Side-chain replacements in a nanobody against a GCN5-related N-acetyltransferase

The target is a GCN5-related N-acetyltransferase from Alphaproteobacteria.

Target sequence: MNTRTTPSLFEARDDHQDAVAHYLRLTRQVLPQLARQHGAQWPVKHDHCFQRIVLDTICGGVWYDYLARPAYKHINQQQARRAVQLCEDIIAKRVDIHALNQQSLIWRGKV

Starting nanobody, numbered sequentially along the chain: QVQLVETGGGLVQPGGSLRLSCTASGYTSTFSFDNWVRQAPGKGLEWLSGIYEGNGRTYYVDSVKGRFTISRDNAKNTLYLQMNSLQPDDTAVYFCARGYTITPPGGFAYWGQGTQVTVSS

Structure prediction before any mutation:
């Protein structure tokens, strides 16, 4: 018996996976490349540092308290979209990466 | 593309009230802070109030507690600031700002154009 599958349900899951993949590309490739171009002007350079900053920010605290590891398998569609938007806001300099890094470190008790 | 537009400013007498509105377009807000900030003539930016969209928690600078109330209508994507007991030193341009932190201004990604509030007899 065929169960009617609406395009919006299938597209919503595909959109979720696309958003997660985009977040991973932005944090693994794009942001580290920009950090190399900015040198000492940026406070972090490596993919895991960008992932920490982005995940902490969208969770509102240390992301380990909100998400199971590995994070990219456990963020929902809304979180993935927010993560991508934050990465794009960093790239476009609409938000200061220093402020985001400082907040992440404060939540973690490291400053 | 996120856009923020403030309305509701104007001229009021001391002791008066105003309600500011800030309508946002082009974003879905999860885990973000919506904020009101003002700039008095010749002064720097002063953060006034914020609301966290995820749980509705509100925050105020001490100088406006009890007089100003921040609220949000999620269905209309609209942020409000109810201002009561206004005094001349509340005269400023009032901005709404969407951010990722409560640490202004570096954590605010989007700003409105501002709306003038003038409190004068």
């Amino acid at each position: 018996m065929n169960t009617r599958t609406t395009p919006s349900l299938f597209e919503a899951r595909d959109d979720h996976q696309d958003a997660v993949a985009h977040y991973l590309r932005l944090t693994r490739q794009v942001l580290p490349q920009l950090a190399r171009q900015h040198g000492a002007q940026w406070p972090v350079k490596h993919d895991h540092c960008f992932q920490r900053i982005v995940l902490d920010t969208i969770c509102g605290g240390v992301w380990y308290d909100y998400l199971a590891r590995p994070a990219y398998k456990h963020i929902n569609q809304q979180q993935a979209r927010r993560a991508v938007q934050l990465c794009e806001d960093i790239i476009a300099k609409r938000v200061d990466i220093h402020a985001l890094n400082q907040q992440s470190l404060i939540w973690r008790g490291k400053v | 593309q996120v856009q923020l537009v403030e309305t509701g400013g104007g001229l009021v007498q001391p002791g008066g009230s105003l309600r500011l509105s800030c309508t946002a377009s082009g974003y879905t807000s999860t885990f973000s802070f919506d904020n009101w900030v003002r700039q008095a003539p010749g002064k720097g930016l002063e953060w006034l109030s914020g609301i966290y969209e995820g749980n509705g928690r509100t925050y105020y600078v001490d100088s406006v507690k009890g007089r100003f109330t921040i609220s949000r209508d999620n269905a209309k994507n609209t942020l409000y600031l109810q201002m009561n007991s206004l005094q001349p030193d509340d005269t400023a341009v009032y901005f709404c700002a969407r951010g990722y932190t409560i640490t202004p201004p570096g954590g605010f990604a989007y700003w409105g154009q501002g709306t003038q509030v003038t409190v004068s007899s």

All structures and binding effects described here are computed predictions, not experimental findings.

1. The starting nanobody, the initial reference, receives arginine in place of Ser29 in CDR1 and, in CDR3, glutamate in place of Ile102 and phenylalanine in place of Tyr110. The old residues only graze the target, Ser29 at Arg82, Ile102 at Gln103, and Tyr110 at Asp89 and Arg94. Predicted affinity falls. No reliable pose emerges, so contacts cannot explain the loss.

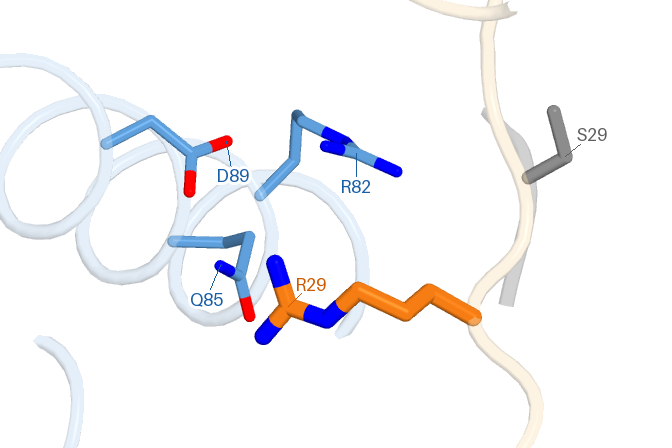
Arginine (orange) in place of Ser29 (gray), overlaid on the reference pose, with target Arg82, Gln85 and Asp89 (blue). Each close-up shows one of several predicted models, with close polar atoms joined by dashes; the description keeps to bonds found in a majority of the models.

2. CDR3 takes glycine in place of Tyr100, methionine in place of Gly107 and asparagine in place of Tyr110. Tyr100 lies against target Thr57, Arg82, Leu86, Asp89 and Val95, hydrogen-bonding to Asp89; the other two make only light contact. The set is predicted to be tolerated, but brings no gain and is not kept. The new residues make little contact, and binder Gly106 loses its backbone hydrogen bond to target Asp96. A shifted pose may compensate, bringing binder Phe31 and Tyr52 to target Thr57, and Phe33 to target Gln103.

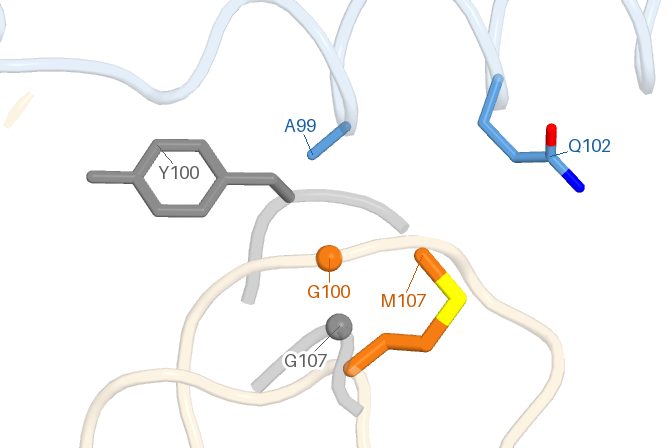
Glycine in place of Tyr100 and methionine in place of Gly107, overlaid in the new pose, with target Ala99 and Gln102.

3. This round puts lysine in place of Ser29, aspartate in place of Thr101 and methionine in place of Ala109. Ser29 brushes target Arg82; in CDR3, Thr101 rests on target Leu100 and Gln103, and Ala109 on Arg94. The variant is a poorer predicted binder. Its pose is uncertain. A carboxylate beside leucine could be costly, but that replacement is not tested alone.

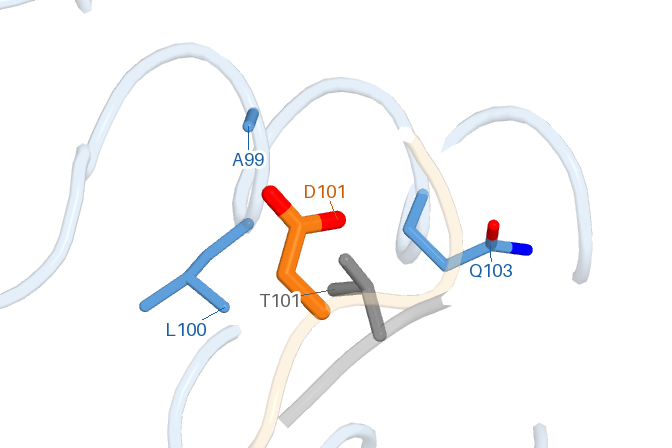
Aspartate in place of Thr101, with target Ala99, Leu100 and Gln103.

4. Isoleucine goes in place of Pro104, a CDR3 residue with no lasting target contact. Predicted affinity rises sharply, and the variant becomes the reference. Ile104 settles against Ala99, Gln102 and Gln103 on a target helix, while the backbone of binder Ile102 gains a hydrogen bond to Gln103. The branched hydrocarbon probably covers the alanine methyl and glutamine methylenes, and removing the proline ring may let the loop fit more closely.

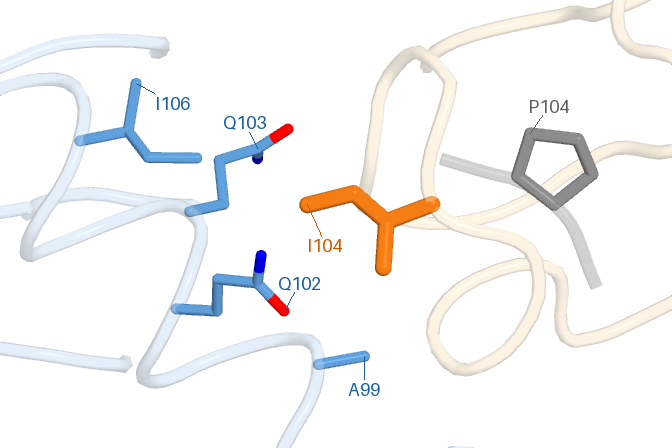
Isoleucine in place of Pro104, with target Ala99, Gln102, Gln103 and Ile106.

5. CDR1 receives tryptophan in place of Phe33, whose ring lies against target Trp107. The replacement is predicted to be damaging. Trp33 holds no steady contact, suggesting that the larger indole does not fit where the phenyl ring does.

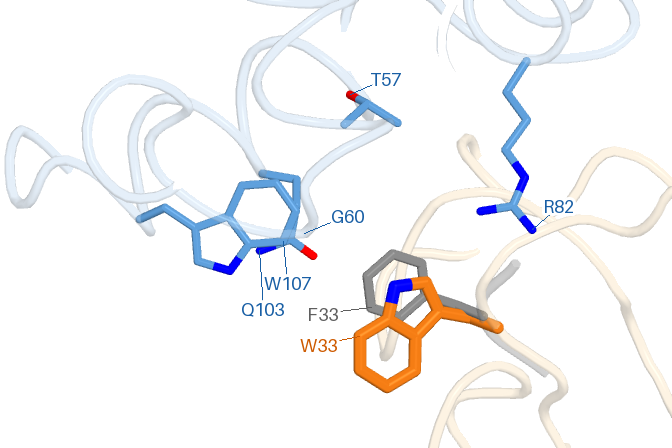
Tryptophan in place of Phe33, with target Thr57, Gly60, Arg82, Gln103 and Trp107.

6. Serine stands in place of Gly106 in CDR3, whose backbone hydrogen-bonds to that of target Asp96. Predicted affinity falls. Ser106 merely skims Asp96 and Ala99, and binder Tyr110 leaves target Arg94, although contacts appear at target Gly60 and Tyr66. Even a small side chain may obstruct the close approach of the two backbones.

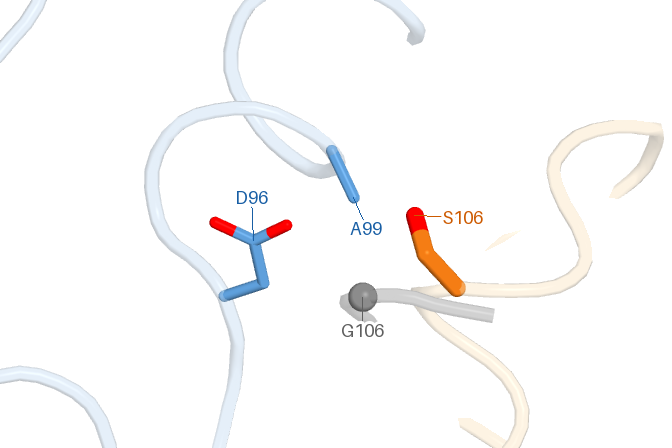
Serine in place of Gly106, with target Asp96 and Ala99.

7. The replacement is glutamine in place of Phe108, a CDR3 residue in faint contact with target Arg94 and Val95. The result is a poorer predicted binder. Gln108 has no stable target partner. So small a contact change explains little; the ring may instead support the loop's shape.

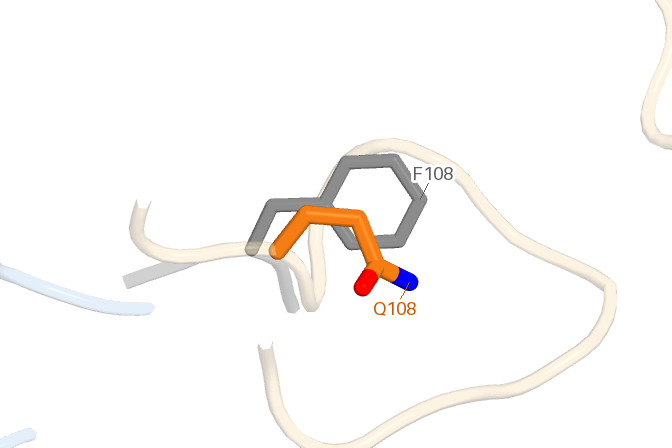
Glutamine in place of Phe108, with no target residue near enough to show.

8. This round combines glutamine in place of Ser29, glutamine in place of Tyr52 and leucine in place of Gly107. Tyr52, in CDR2, covers target Gly60, while Ser29 grazes target Arg81 and Gly107 grazes Val95 and Ala99. Predicted affinity falls steeply. In a shifted pose, Gln52 bonds to the backbone of target Ile58, and Leu107 meets Ala99 and Leu100. However, binder Phe33 leaves Trp107, and Tyr100 leaves Thr57 and Val95. The lost aromatic packing plausibly outweighs the gains, though no single replacement can be blamed.

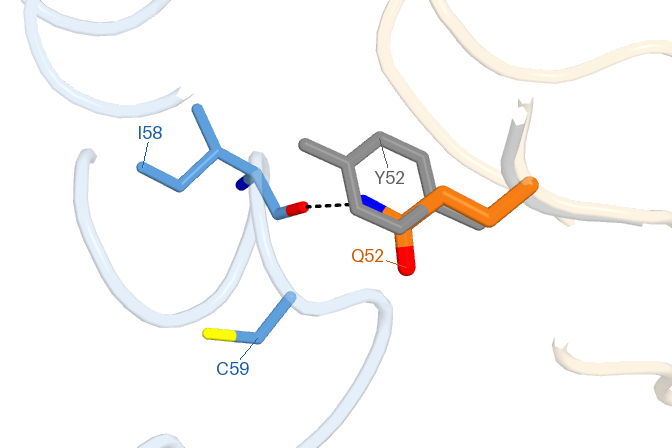
Glutamine in place of Tyr52, overlaid in the new pose, with target Ile58 and Cys59.

9. CDR1 takes serine in place of Thr30, which lightly touches target Gln78 and Arg82. This is predicted to be damaging. Ser30 grazes target Gln85 instead, and binder Thr101 gains contact with target Ala99. These small differences do not account for the outcome.

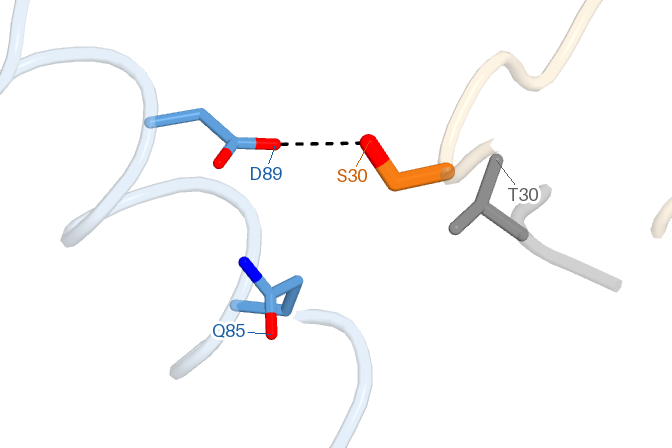
Serine in place of Thr30, overlaid in the new pose, with target Gln85 and Asp89.

10. Arginine goes in place of Thr101, which leans on target Gln103. The variant is a far poorer predicted binder. Arg101 reaches target Gly60, while binder Tyr52 loses that contact, Phe33 loses Trp107, and Ile102 loses its backbone bond to Gln103. The long, charged chain seems to displace its neighbours from their sites.

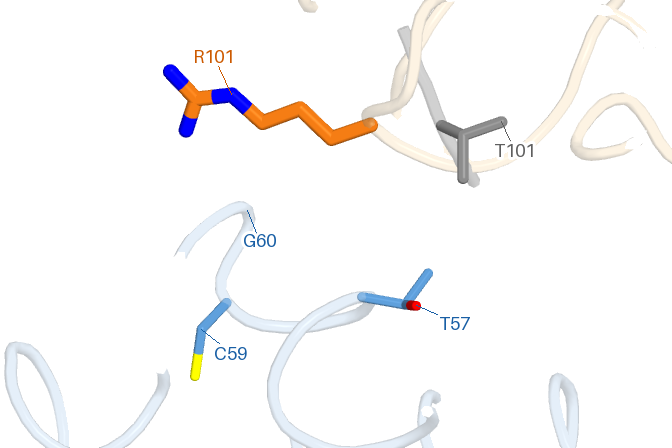
Arginine in place of Thr101, overlaid in the new pose, with target Thr57, Cys59 and Gly60.

11. The nanobody receives tyrosine in place of Ser29, serine in place of Tyr100 and glutamate in place of Ala109. In the reference, Tyr100 nestles among target Thr57, Leu86, Asp89 and Val95, bonding to Asp89 and, through its backbone, to Gln103. Ser29 brushes target Arg81, and Ala109 brushes Asp89, Arg94 and Val95. The combination is predicted to be severely damaging. The nanobody docks differently, with Ser100 on target Ala99 and the other two new residues disengaged. Loss of the ring may contribute, although round 2 absorbs such a loss.

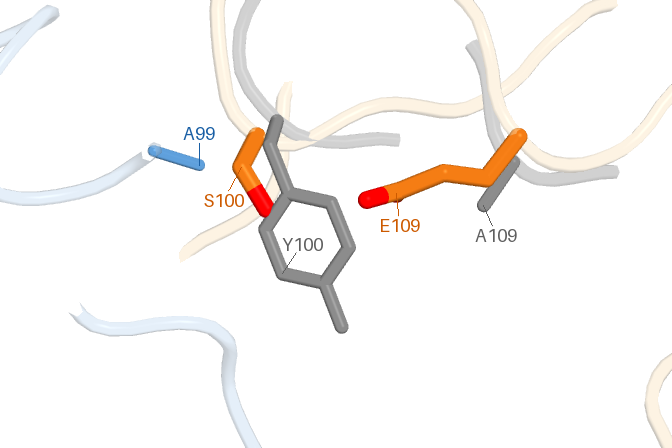
Serine in place of Tyr100 and glutamate in place of Ala109, overlaid in the new pose, with target Ala99.

12. Here tyrosine stands in place of Thr30, leucine in place of Phe31 and phenylalanine in place of Tyr110. Both CDR1 residues skim target Arg82, and Tyr110 rests against Arg94. Predicted affinity falls. Tyr30 lies along target Arg82 and Gln85, but Leu31 and Phe110 find no steady partner. The added packing apparently fails to repay what the set gives up.

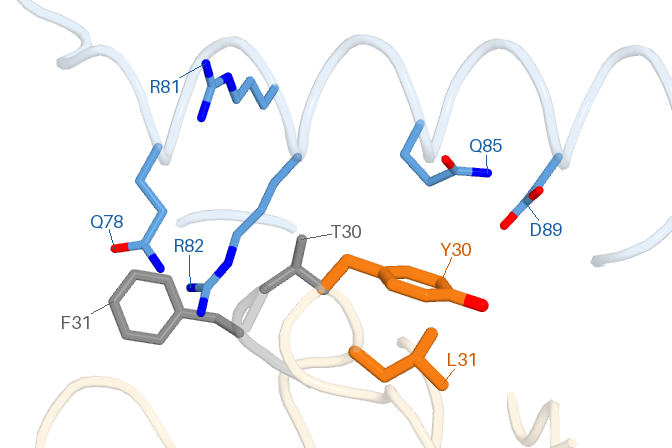
Tyrosine in place of Thr30 and leucine in place of Phe31, with target Gln78, Arg81, Arg82, Gln85 and Asp89.

13. This round puts serine in place of Thr30, glutamine in place of Ser32 and glutamine in place of Ala109. All three old contacts are marginal, the first two around target Arg82 and the third around Asp89 and Arg94. Predicted affinity is essentially unchanged, and the reference stays. Gln109 hydrogen-bonds to Asp89, while binder Tyr110 slips off Arg94. The new bond may offset the cost that Ser30 shows alone.

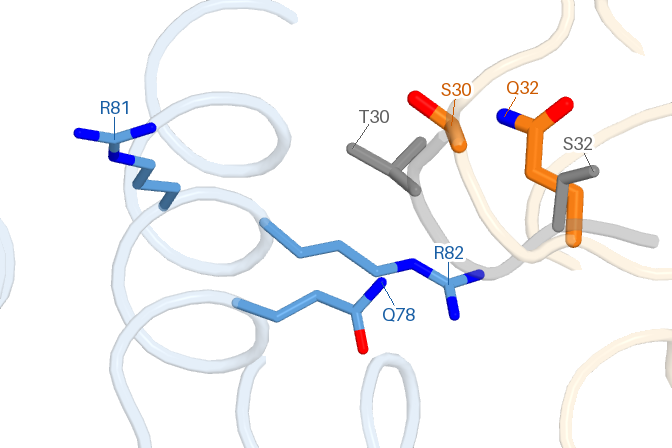
Serine in place of Thr30 and glutamine in place of Ser32, with target Gln78, Arg81 and Arg82.

14. Glutamate goes in place of Tyr100, the ring lodged against target Leu86 and Val95 and bonded to Asp89. Predicted affinity falls greatly, and no dependable pose is found. A carboxylate here would probably shed water against nonpolar side chains while being repelled by Asp89.

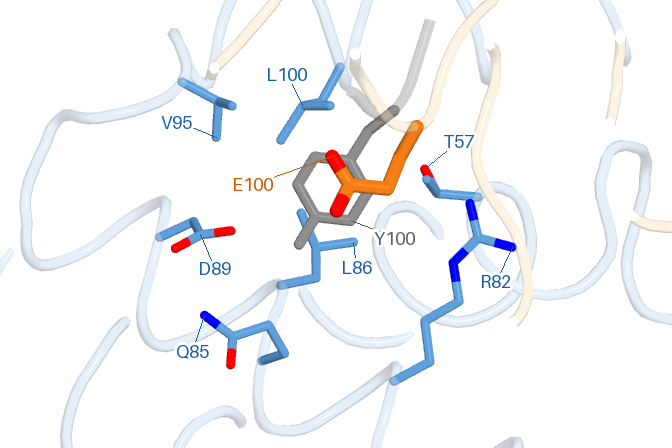
Glutamate in place of Tyr100, overlaid on the reference pose, with target Thr57, Arg82, Gln85, Leu86, Asp89, Val95 and Leu100.

15. CDR3 takes aspartate in place of Tyr110, which lies against target Arg94. The variant is a poorer predicted binder. Asp110 forms no lasting contact, despite its complementary charge. The pose shifts, bringing binder Phe31 onto target Thr57 and Ile58, while Tyr100 loses Thr57 and Gly106 loses its bond to Asp96. The cost may lie in this unseating of CDR3.

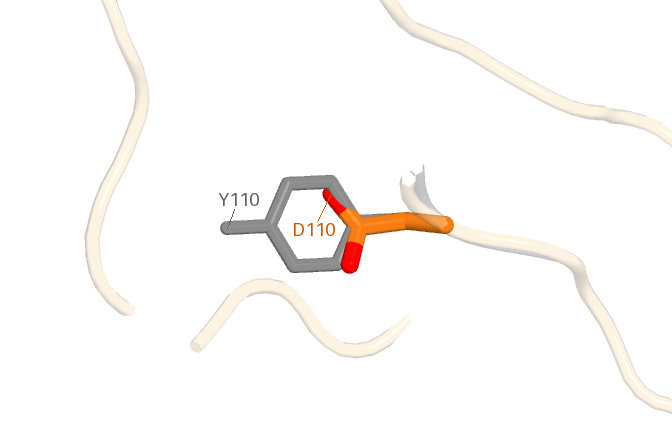
Aspartate in place of Tyr110, overlaid in the new pose, with no target residue near enough to show.

16. Asparagine stands in place of Tyr100, which spans target Thr57, Leu86, Asp89 and Val95. The replacement is predicted to be damaging. The nanobody adopts another pose, with Asn100 against target Ala99. The short amide presumably cannot fill the site and reach Asp89 as tyrosine does, though it avoids the charge of glutamate.

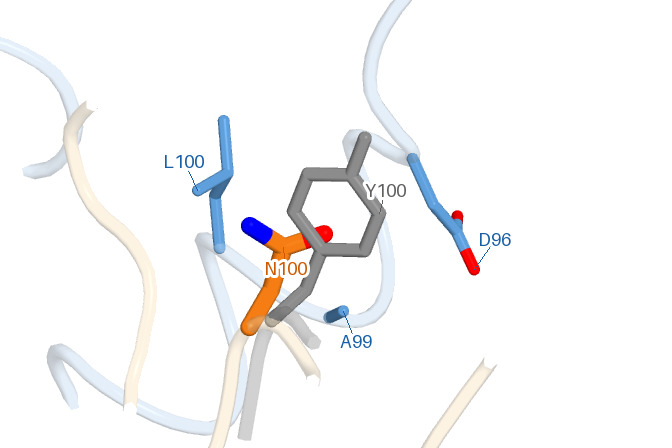
Asparagine in place of Tyr100, overlaid in the new pose, with target Asp96, Ala99 and Leu100.

17. The replacement is arginine in place of Ile102, whose backbone bonds to target Gln103. Predicted affinity falls. Arg102 makes no persistent contact, binder Ile104 lifts from target Ala99 and Gln102, and Phe33 leaves Trp107. The isoleucine side chain may therefore help position the loop along the helix.

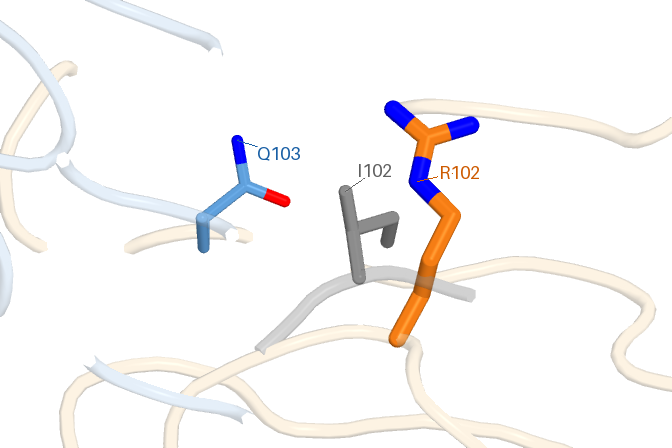
Arginine in place of Ile102, with target Gln103.

18. This round combines aspartate in place of Thr30, tyrosine in place of Phe31 and aspartate in place of Tyr110. Thr30 grazes target Gln78 and Arg82, Phe31 grazes Arg82, and Tyr110 rests on Arg94. The set is predicted to be advantageous and becomes the reference. Asp30 forms a salt bridge with Arg82 and hydrogen-bonds to Gln78, while its backbone bonds to target Arg82 and Gln85. Arg94 gains a hydrogen bond with Tyr31 and a salt bridge with Asp110, and binder Tyr100 adds a bond to Gln85. Since Asp110 alone is unfavorable, the CDR1 replacements may hold a pose in which it can pair, but the individual contributions are unresolved.

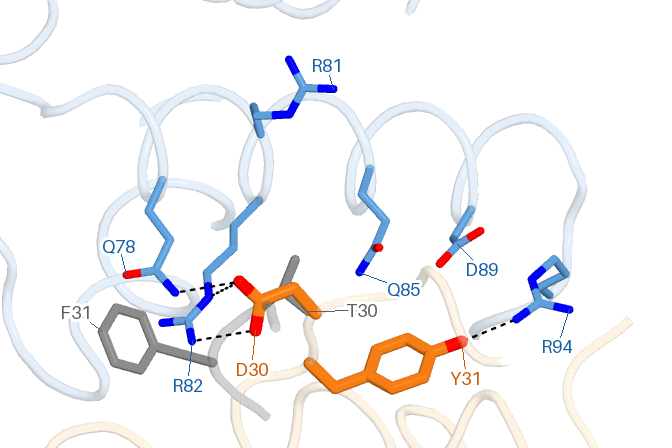
Aspartate in place of Thr30 and tyrosine in place of Phe31, with target Gln78, Arg81, Arg82, Gln85, Asp89 and Arg94.

The best design carries Ile104 from round 4 and Asp30, Tyr31 and Asp110 from round 18. It is a far better predicted binder than the starting nanobody, with an interface modelled at moderate confidence.

Final sequence: QVQLVETGGGLVQPGGSLRLSCTASGYTSDYSFDNWVRQAPGKGLEWLSGIYEGNGRTYYVDSVKGRFTISRDNAKNTLYLQMNSLQPDDTAVYFCARGYTITIPGGFADWGQGTQVTVSS

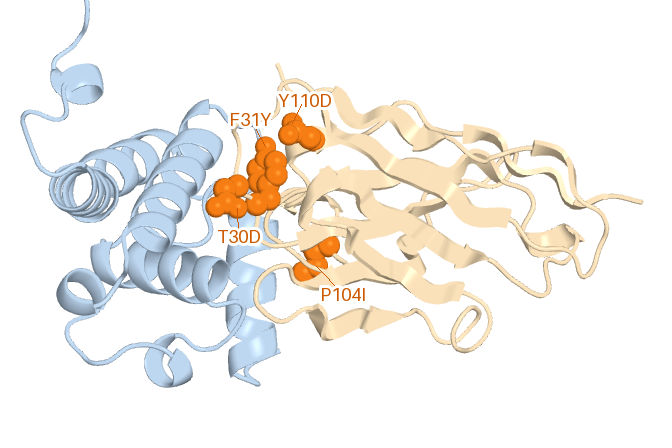
The final complex, with the target pale blue, the nanobody pale orange and the side chains that differ from the start as orange spheres.

The predictions favor a binder whose CDR3 carries the interface. It has tyrosine at 100 to cover target Leu86 and Val95 and bond to Asp89, compact threonine at 101, and isoleucine at 102 and 104 along the helix bearing target Gln103. Glycine at 106 allows backbone pairing with target Asp96, and phenylalanine is preferred to glutamine at 108. Binder Phe33 and Tyr52 supply aromatic cover for target Trp107 and Gly60. Around this core, target Arg82 and Arg94 are best met by Asp30, Tyr31 and Asp110 introduced together.

The predictions disfavor glutamate or asparagine at binder position 100, arginine at 101 or 102, added bulk at 33 or 106, and either Ser30 or Asp110 on its own. They generally reward new contacts when the existing aromatic packing and backbone hydrogen bonds survive.